The binder covers a patch of the hydrogenase assembly protein HupF, from Actinomycetes, where strands present leucine, phenylalanine and histidine side chains. Around them lie the target's greasy N-terminus and a loop that mixes hydrophobic, polar and acidic residues.

The target sequence: MCLGIPGELVDTVDEQPDLAVVMVSGVRRKINVALLSDQDLRLGDWVLVHVGFALSKISEDEARAVLSFLSSLGTPYDDELNALRESNIG

The starting design, a 90-residue minibinder that meets this patch with its first two helices: SIRMLRFILRVLRKIRKRAKKGSPEDKILLKSLIDELIMWLEMNGPDNPDFRRAIRRLRNLKNEVDPTDNLKKVIDKAIDVAIEVIDLAQ

Co-folded model of the target and the binder:
């Protein structure tokens, strides 16, 4: 079971260091990155996203493996994507 | 897989370090992590008495999250259950 959906860090949020813009399956979302403040996140880095938080930094290879696995599951992956589309953390 | 449990424990510890006032977002994440522990236990030992006790403790903790004025204390209790579950699963 996978705890989160991989997303790529694509932008920062001006004057809000706890937030970042993450691309998750083609959708841009503001994600809380405060849990990873000790990890020197850079644009292009990959993270696991769960309920509006980045939970861990992952490699690009790891992200691809997780996305491939989630794709193969269908409905659980669709449910997680729907939750992300409905989440809004300002 | 016990790797999922260890990952959840790591995230709980990160929330513990950064929990300041028990923000609504932190409470949502904590409740979601408690649910993930419950689901793991249900999937990996539905008839195991030790797992059933852990599930009852986790459900009670989940009910404490929203009303608490001391989120760190609830997180500490969740960490204690996660450690116990890891020990039982080995």
């Amino acid at each position: 079971m996978c705890l989160g959906i991989p997303g790529e860090l694509v932008d920062t949020v001006d004057e809000q260091p706890d937030l970042a813009v993450v691309m998750v399956s083609g959708v841009r979302r503001k994600i809380n990155v405060a849990l990873l403040s000790d990890q020197d996140l850079r644009l292009g880095d990959w993270v696991l996203v769960h309920v509006g938080f980045a939970l861990s930094k992952i490699s690009e290879d790891e992200a691809r493996a997780v996305l491939s696995f989630l794709s193969s599951l269908g409905t659980p992956y669709d449910d997680e994507l729907n939750a992300l589309r409905e989440s809004n953390i300002g | 897989s016990i790797r999922m449990l260890r990952f959840i424990l790591r995230v709980l510890r990160k929330i513990r370090k950064r929990a300041k006032k028990g923000s609504p977002e932190d409470k949502i994440l904590l409740k979601s992590l408690i649910d993930e522990l419950i689901m793991w236990l249900e999937m990996n030992g539905p008839d195991n008495p030790d797992f059933r006790r852990a599930i009852r403790r986790l459900r009670n903790l989940k009910n404490e999250v929203d009303p608490t004025d001391n989120l760190k204390k609830v997180i500490d209790k969740a960490i204690d259950v996660a450690i116990e579950v890891i020990d039982l699963a080995q």

Every structure and outcome here is a model's prediction, and none is a laboratory measurement. Each candidate alters the best design so far, and residues belong to the binder unless marked as the target's.

## Candidate 1: Arg3 and Glu42

The first candidate has asparagine in place of Arg3 and arginine in place of Glu42, neither in lasting contact with the target. Predicted binding is about the same, so the starting design stays. The new side chains also sit clear of the target, which probably explains the indifference.

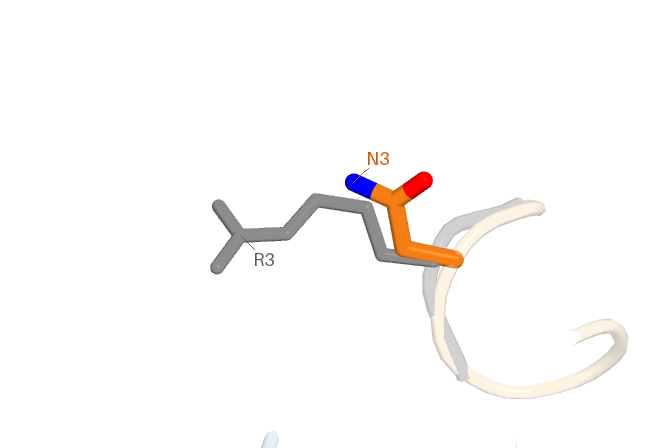
Asparagine (orange) in place of Arg3 (gray), with no target residue (blue in other close-ups) near enough to draw. Only one of the repeated predictions is pictured each time, with dashes for its possible hydrogen bonds; some don't hold up in repeat predictions, and the text doesn't count them.

## Candidate 2: Asp26 and Ser32

Helix 2 takes lysine in place of Asp26, which grazes target Phe53, and phenylalanine in place of Ser32, which hydrogen-bonds to target His50. The predicted effect is strongly negative, and the model cannot place the binder reliably. A bulky ring may not fit where serine did, though either substitution could be responsible.

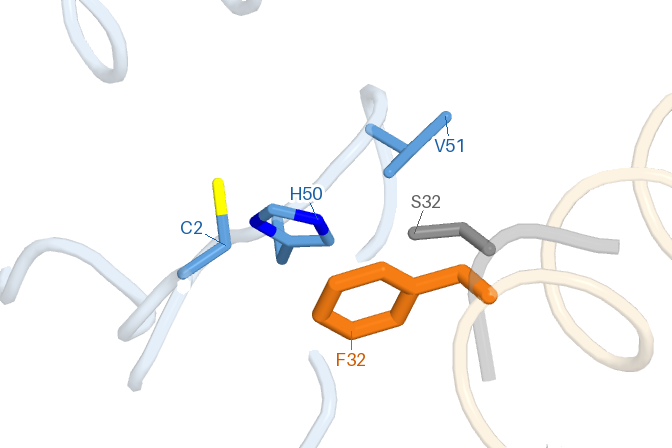
Phenylalanine in place of Ser32, with target Cys2, His50 and Val51.

## Candidate 3: Arg18 and Glu25

Here tyrosine goes in place of Arg18 and aspartate in place of Glu25. On helix 1, the arginine forms a salt bridge with target Asp18, hydrogen-bonds to the target's Ser37 and Ala34 backbone, and lies against its Ala34 and Leu35. The glutamate, on helix 2, rests on target Phe53.

The pair is predicted to strengthen binding, and both are kept. Tyr18 still covers target Ala34 and Leu35 and hydrogen-bonds to target Asn32, while Asp25 keeps the glutamate's partner. An aromatic ring may suit those nonpolar loop residues, but the credit cannot be divided.

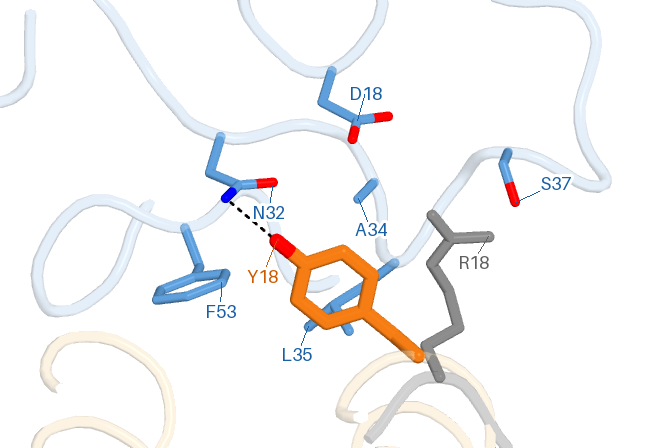
Tyrosine in place of Arg18, with target Asp18, Asn32, Ala34 and Leu35.

## Candidate 4: Met4 and Leu33

Leucine in place of Met4, which touches target Met1 and Leu3, comes with aspartate in place of Leu33, which just reaches target Leu3. This candidate is far less likely to bind, by the model, and has no dependable placement. A charge beside the target's greasy N-terminus is one possible cause.

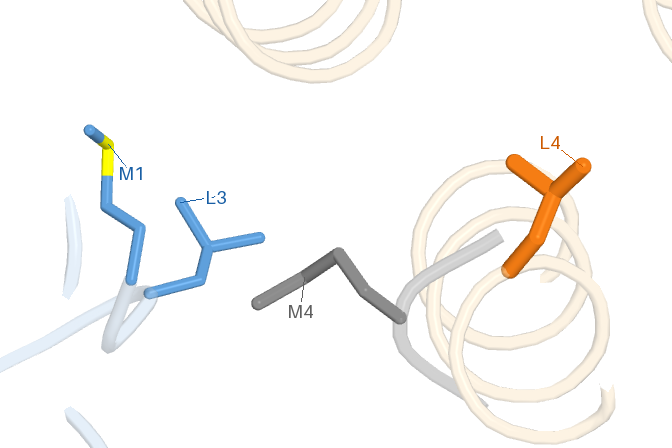
Leucine in place of Met4, overlaid on the earlier pose, with target Met1 and Leu3.

## Candidate 5: Lys14

Helix 1 gets phenylalanine in place of Lys14, which leans on target Leu35. Predicted binding weakens sharply. No trustworthy complex emerges to explain why, but the position may need a flexible, positive side chain.

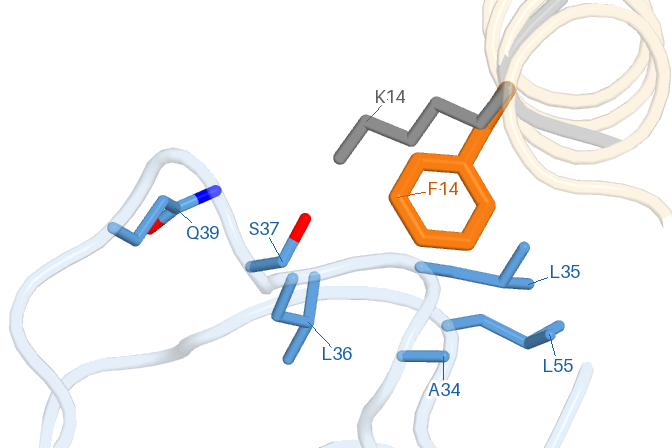
Phenylalanine in place of Lys14, overlaid on the earlier pose, with target Leu35, Leu36 and Gln39.

## Candidate 6: Asp25

Next comes tryptophan in place of Asp25, a neighbor of target Phe53. The predicted effect is large and negative. Tryptophan keeps that contact and adds target Ile89, so the contacts alone do not explain the loss.

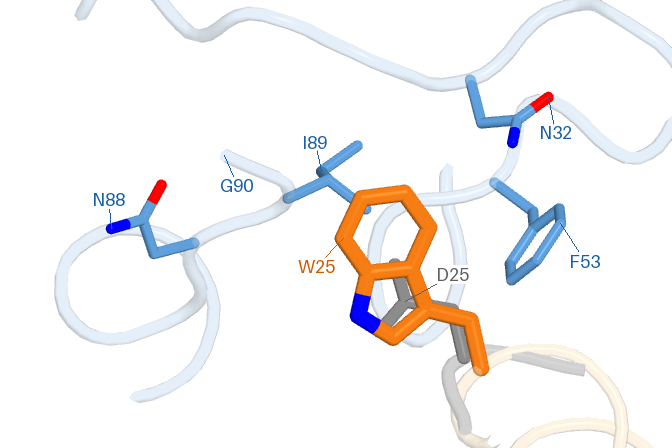
Tryptophan in place of Asp25, with target Asn32, Phe53 and Ile89.

## Candidate 7: Lys14

This candidate puts arginine in place of Lys14, beside target Leu35. It is more likely to bind, by the model, and becomes the best design so far. Arg14 still lies against target Leu35, now hydrogen-bonding to its backbone and forming a salt bridge with target Asp38. Arginine's longer reach and extra hydrogen-bond donors probably let it serve both partners at once.

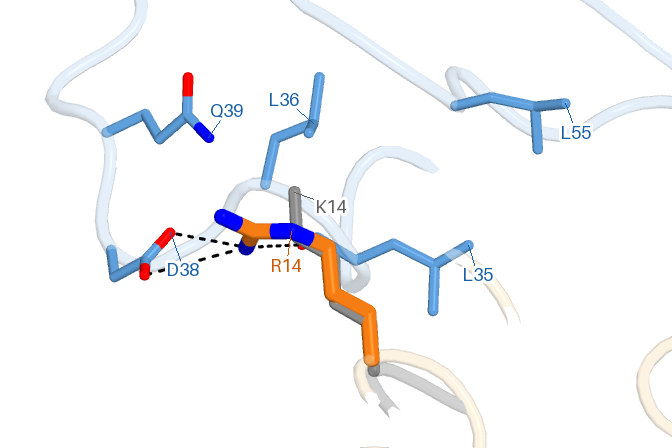
Arginine in place of Lys14, with target Leu35 and Asp38.

## Candidate 8: Met4

Early in helix 1, phenylalanine goes in place of Met4, which nestles against target Met1, Cys2 and Leu3. The substitution is predicted to weaken binding greatly. The ring loses target Cys2, and other contacts shift: Trp40 and Met43 reach target Met1, while Tyr18 trades target Ala34 for target Asp38. In this setting, the rigid ring may nudge the binder into a poorer fit.

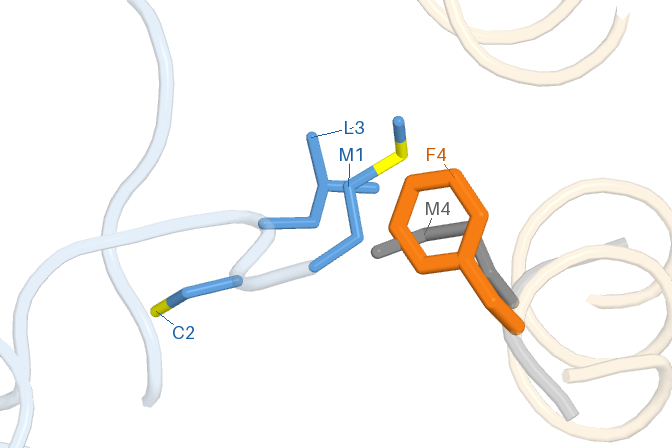
Phenylalanine in place of Met4, with target Met1, Cys2 and Leu3.

## Candidate 9: Arg14 and Glu36

Lysine returns in place of Arg14, the partner of target Leu35 and Asp38, alongside tyrosine in place of Glu36, which touches target Leu3. The predicted effect is strongly negative, leaving the binder's position uncertain. Giving up arginine's polar contacts probably contributes, and the tyrosine may too.

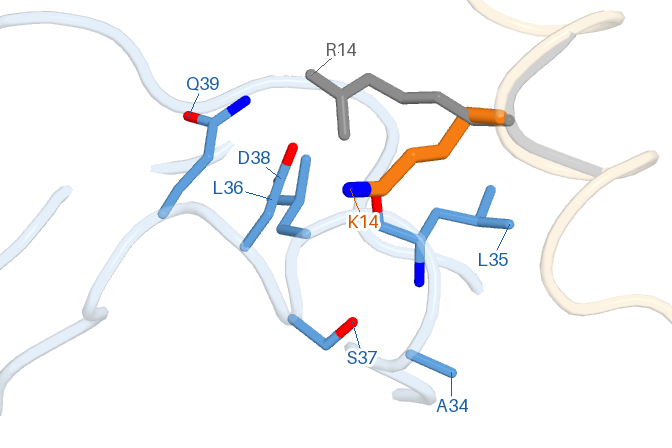
Lysine in place of Arg14, overlaid on the earlier pose, with target Leu35 and Asp38.

## Candidate 10: Glu36

Glutamine in place of Glu36 removes a helix 2 charge next to target Leu3. By the model, the design is less likely to bind. Gln36 keeps the contact, while Tyr18 leaves target Ala34 and hydrogen-bonds to target Asp38. Nothing at position 36 itself explains the decline.

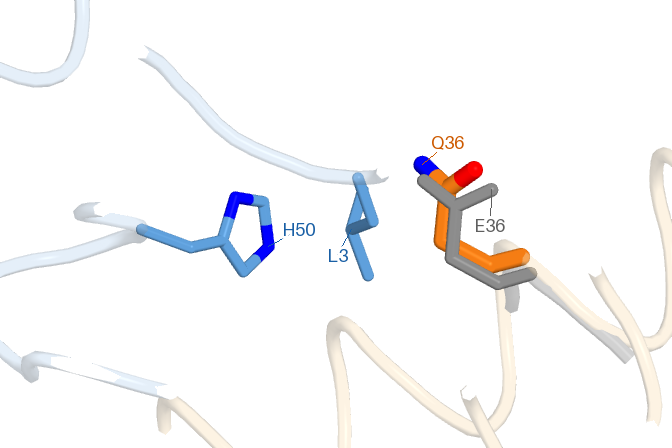
Glutamine in place of Glu36, with target Leu3 and His50.

## Candidate 11: Leu29

Helix 2 receives proline in place of Leu29, which sits on target Val51, Phe53 and Leu55. Predicted binding falls steeply, and the model settles on no clear arrangement. Proline likely distorts the helix while also removing a central hydrophobic contact.

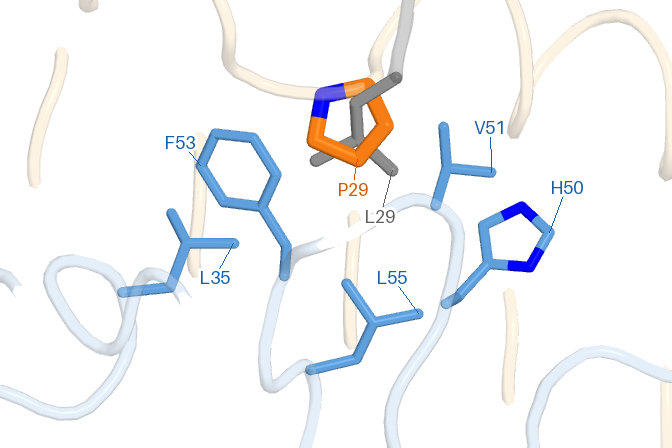
Proline in place of Leu29, with target Val51, Phe53 and Leu55.

## Candidate 12: Arg10 and Asp25

Glutamate in place of Arg10, which brushes target Ser56, is paired with leucine in place of Asp25, on target Phe53. Together they are predicted to weaken binding severely, and no reliable complex results. As with tryptophan, a hydrophobic residue may not suit position 25, although the charge reversal could matter as much.

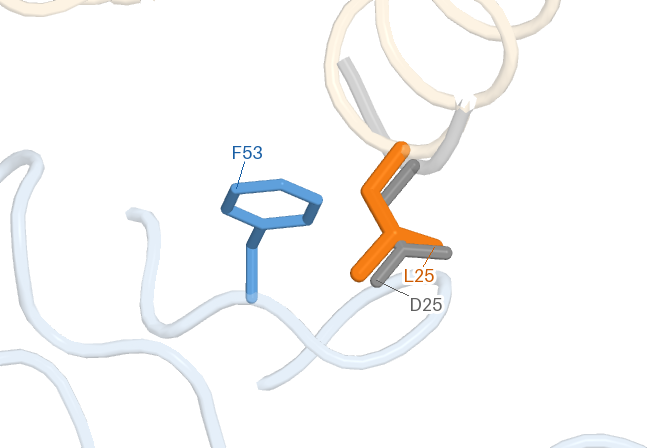
Leucine in place of Asp25, overlaid on the earlier pose, with target Phe53.

## Candidate 13: Tyr18 and Leu29

This design has glycine in place of Tyr18, which covers target Ala34 and Leu35, and phenylalanine in place of Leu29, which meets target Val51, Phe53 and Leu55. The model finds it much less likely to bind and cannot position it with confidence. Glycine strips away a ring and may loosen helix 1, while phenylalanine may crowd the interface.

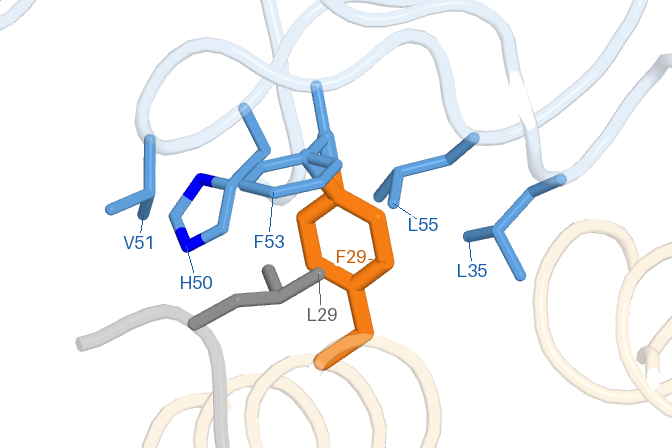
Phenylalanine in place of Leu29, with target Val51, Phe53 and Leu55.

## Candidate 14: Met4 and Asp26

Phenylalanine in place of Met4, at target Met1, Cys2 and Leu3, now comes with tryptophan in place of Asp26, which only skims target Phe53. The predicted effect is positive, and both substitutions carry forward.

Trp26 spans target Ala34, Leu35 and Phe53, while Phe4 touches only target Met1. Arg14 no longer lies against target Leu35, though its hydrogen bond remains, and Leu29 loses target Leu55. Since this design differs from candidate 8 only at position 26, tryptophan appears to drive the gain, probably by bridging the hydrophobic surfaces of loop and strand.

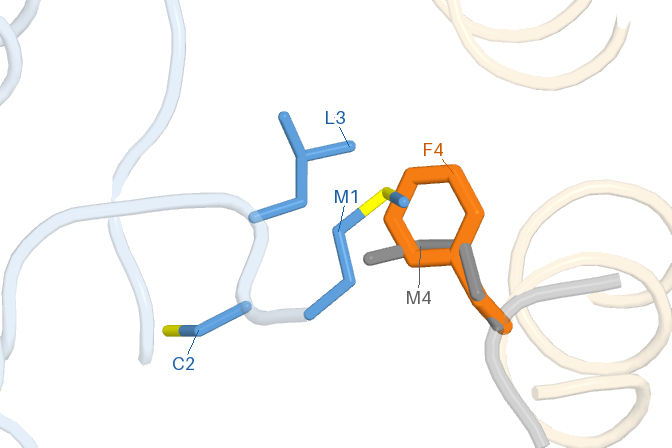
Phenylalanine in place of Met4, beside target Met1, Cys2 and Leu3.

## Candidate 15: Pro24 and Glu36

Lysine goes in place of Pro24, which has no stable target partner, and glutamine in place of Glu36, on target Leu3. The predicted effect is neutral, and neither is kept. Lys24 stays free and Gln36 holds the same contact. Glutamine's earlier cost may depend on its surroundings.

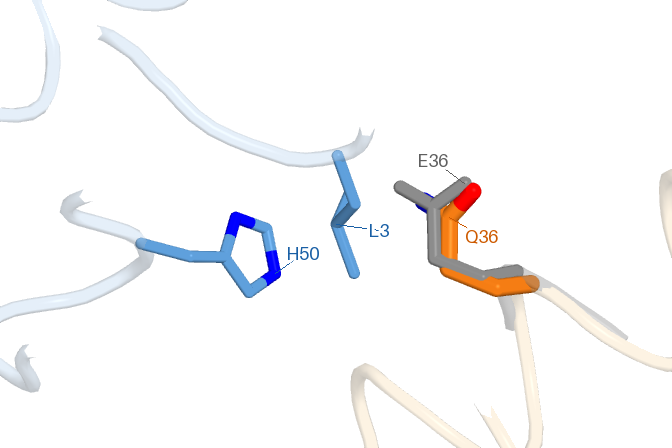
Glutamine in place of Glu36, beside target Leu3 and His50.

## Candidate 16: Phe7 and Arg14

Helix 1 takes glutamate in place of both Phe7, which contacts target Leu3, Leu55 and Ser56, and Arg14, which bonds to target Leu35 and Asp38. Binding is predicted to weaken. Glu7 hardly reaches the target, and Glu14 sits near the like charge of target Asp38. Lost hydrophobic contact and repulsion are both plausible causes.

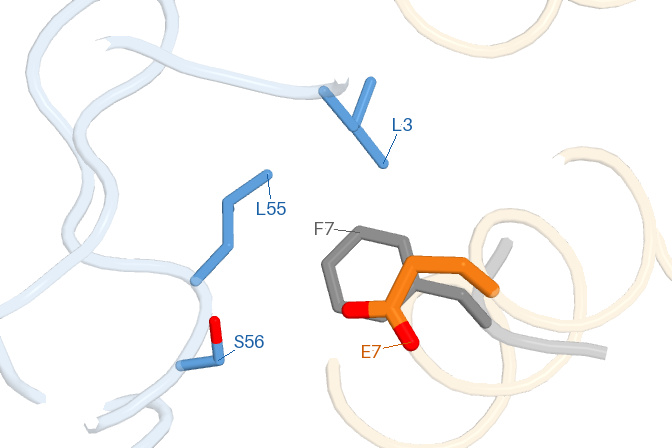
Glutamate in place of Phe7, with target Leu3, Leu55 and Ser56.

## Candidate 17: Phe4 and Trp26

Methionine returns in place of Phe4, on target Met1, with isoleucine in place of Trp26, on target Ala34, Leu35 and Phe53. The predicted effect is negative. Met4 regains target Cys2 and Leu3, but Ile26 reaches only target Phe53, which suggests it is too small to bridge to the loop.

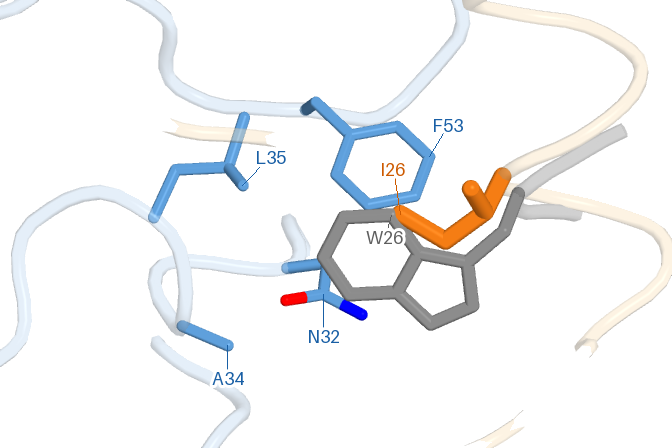
Isoleucine in place of Trp26, with target Ala34, Leu35 and Phe53.

## Candidate 18: Leu12 and Glu36

Isoleucine in place of Leu12, which lacks a regular target contact, accompanies glutamine in place of Glu36, next to target Leu3. Predicted binding is essentially unchanged, so the best design so far stands. The likely reason is that neither position gains or loses a partner.

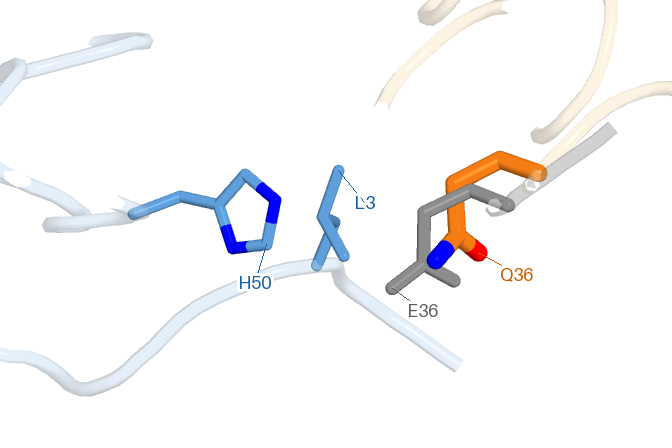
Glutamine in place of Glu36, near target Leu3 and His50.

## Candidate 19: Lys21

The loop between the helices gets serine in place of Lys21, which makes no persistent contact with the target. The design is about as likely to bind as before, by the model, and is not adopted. Serine also finds no partner, so this side chain probably matters little.

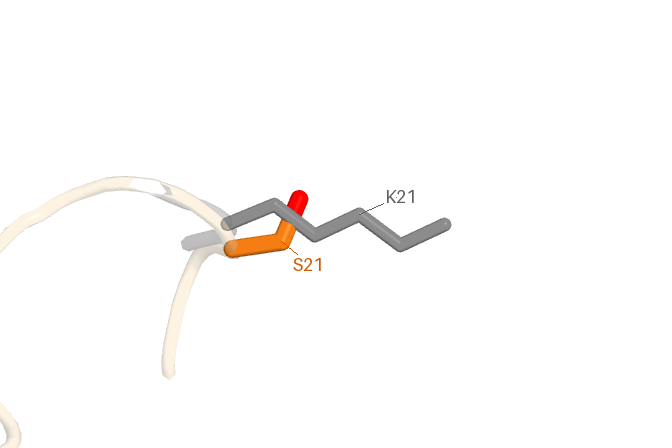
Serine in place of Lys21, with no target residue near enough to draw.

## What the predictions favor

The best design overall is candidate 14, which carries Phe4, Arg14, Tyr18, Asp25 and Trp26 and is predicted to be far more likely to bind than the start.

Its sequence: SIRFLRFILRVLRRIRKYAKKGSPDWKILLKSLIDELIMWLEMNGPDNPDFRRAIRRLRNLKNEVDPTDNLKKVIDKAIDVAIEVIDLAQ

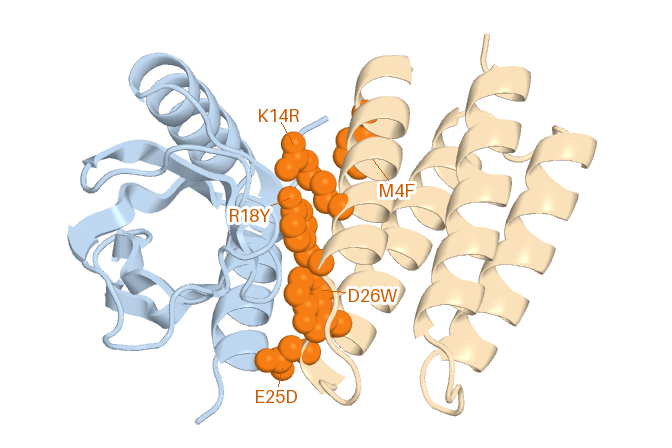
The final complex, with the target pale blue, the binder pale orange and side chains that differ from the start as orange spheres.

The predictions favor hydrophobic cover over the target's strands: Phe7 and Val11 on target Leu55, Leu29 on target Val51 and Phe53, and a large aromatic at position 26 linking target Phe53 to target Ala34 and Leu35. Along that loop they favor arginine at position 14, facing target Asp38. Tyr18 and a small, polar Asp25 are supported as a pair, and Phe4 only in the company of Trp26. At the edges, the best design has Lys20 paired with target Asp18, Ser32 with target His50 and Glu36 with target Leu3.

The model disfavors proline at position 29, phenylalanine at 14 and tryptophan at 25. Paired substitutions also argue, less firmly, against acids at 7, 14 and 33, glycine at 18 and bulky rings at 29 and 32.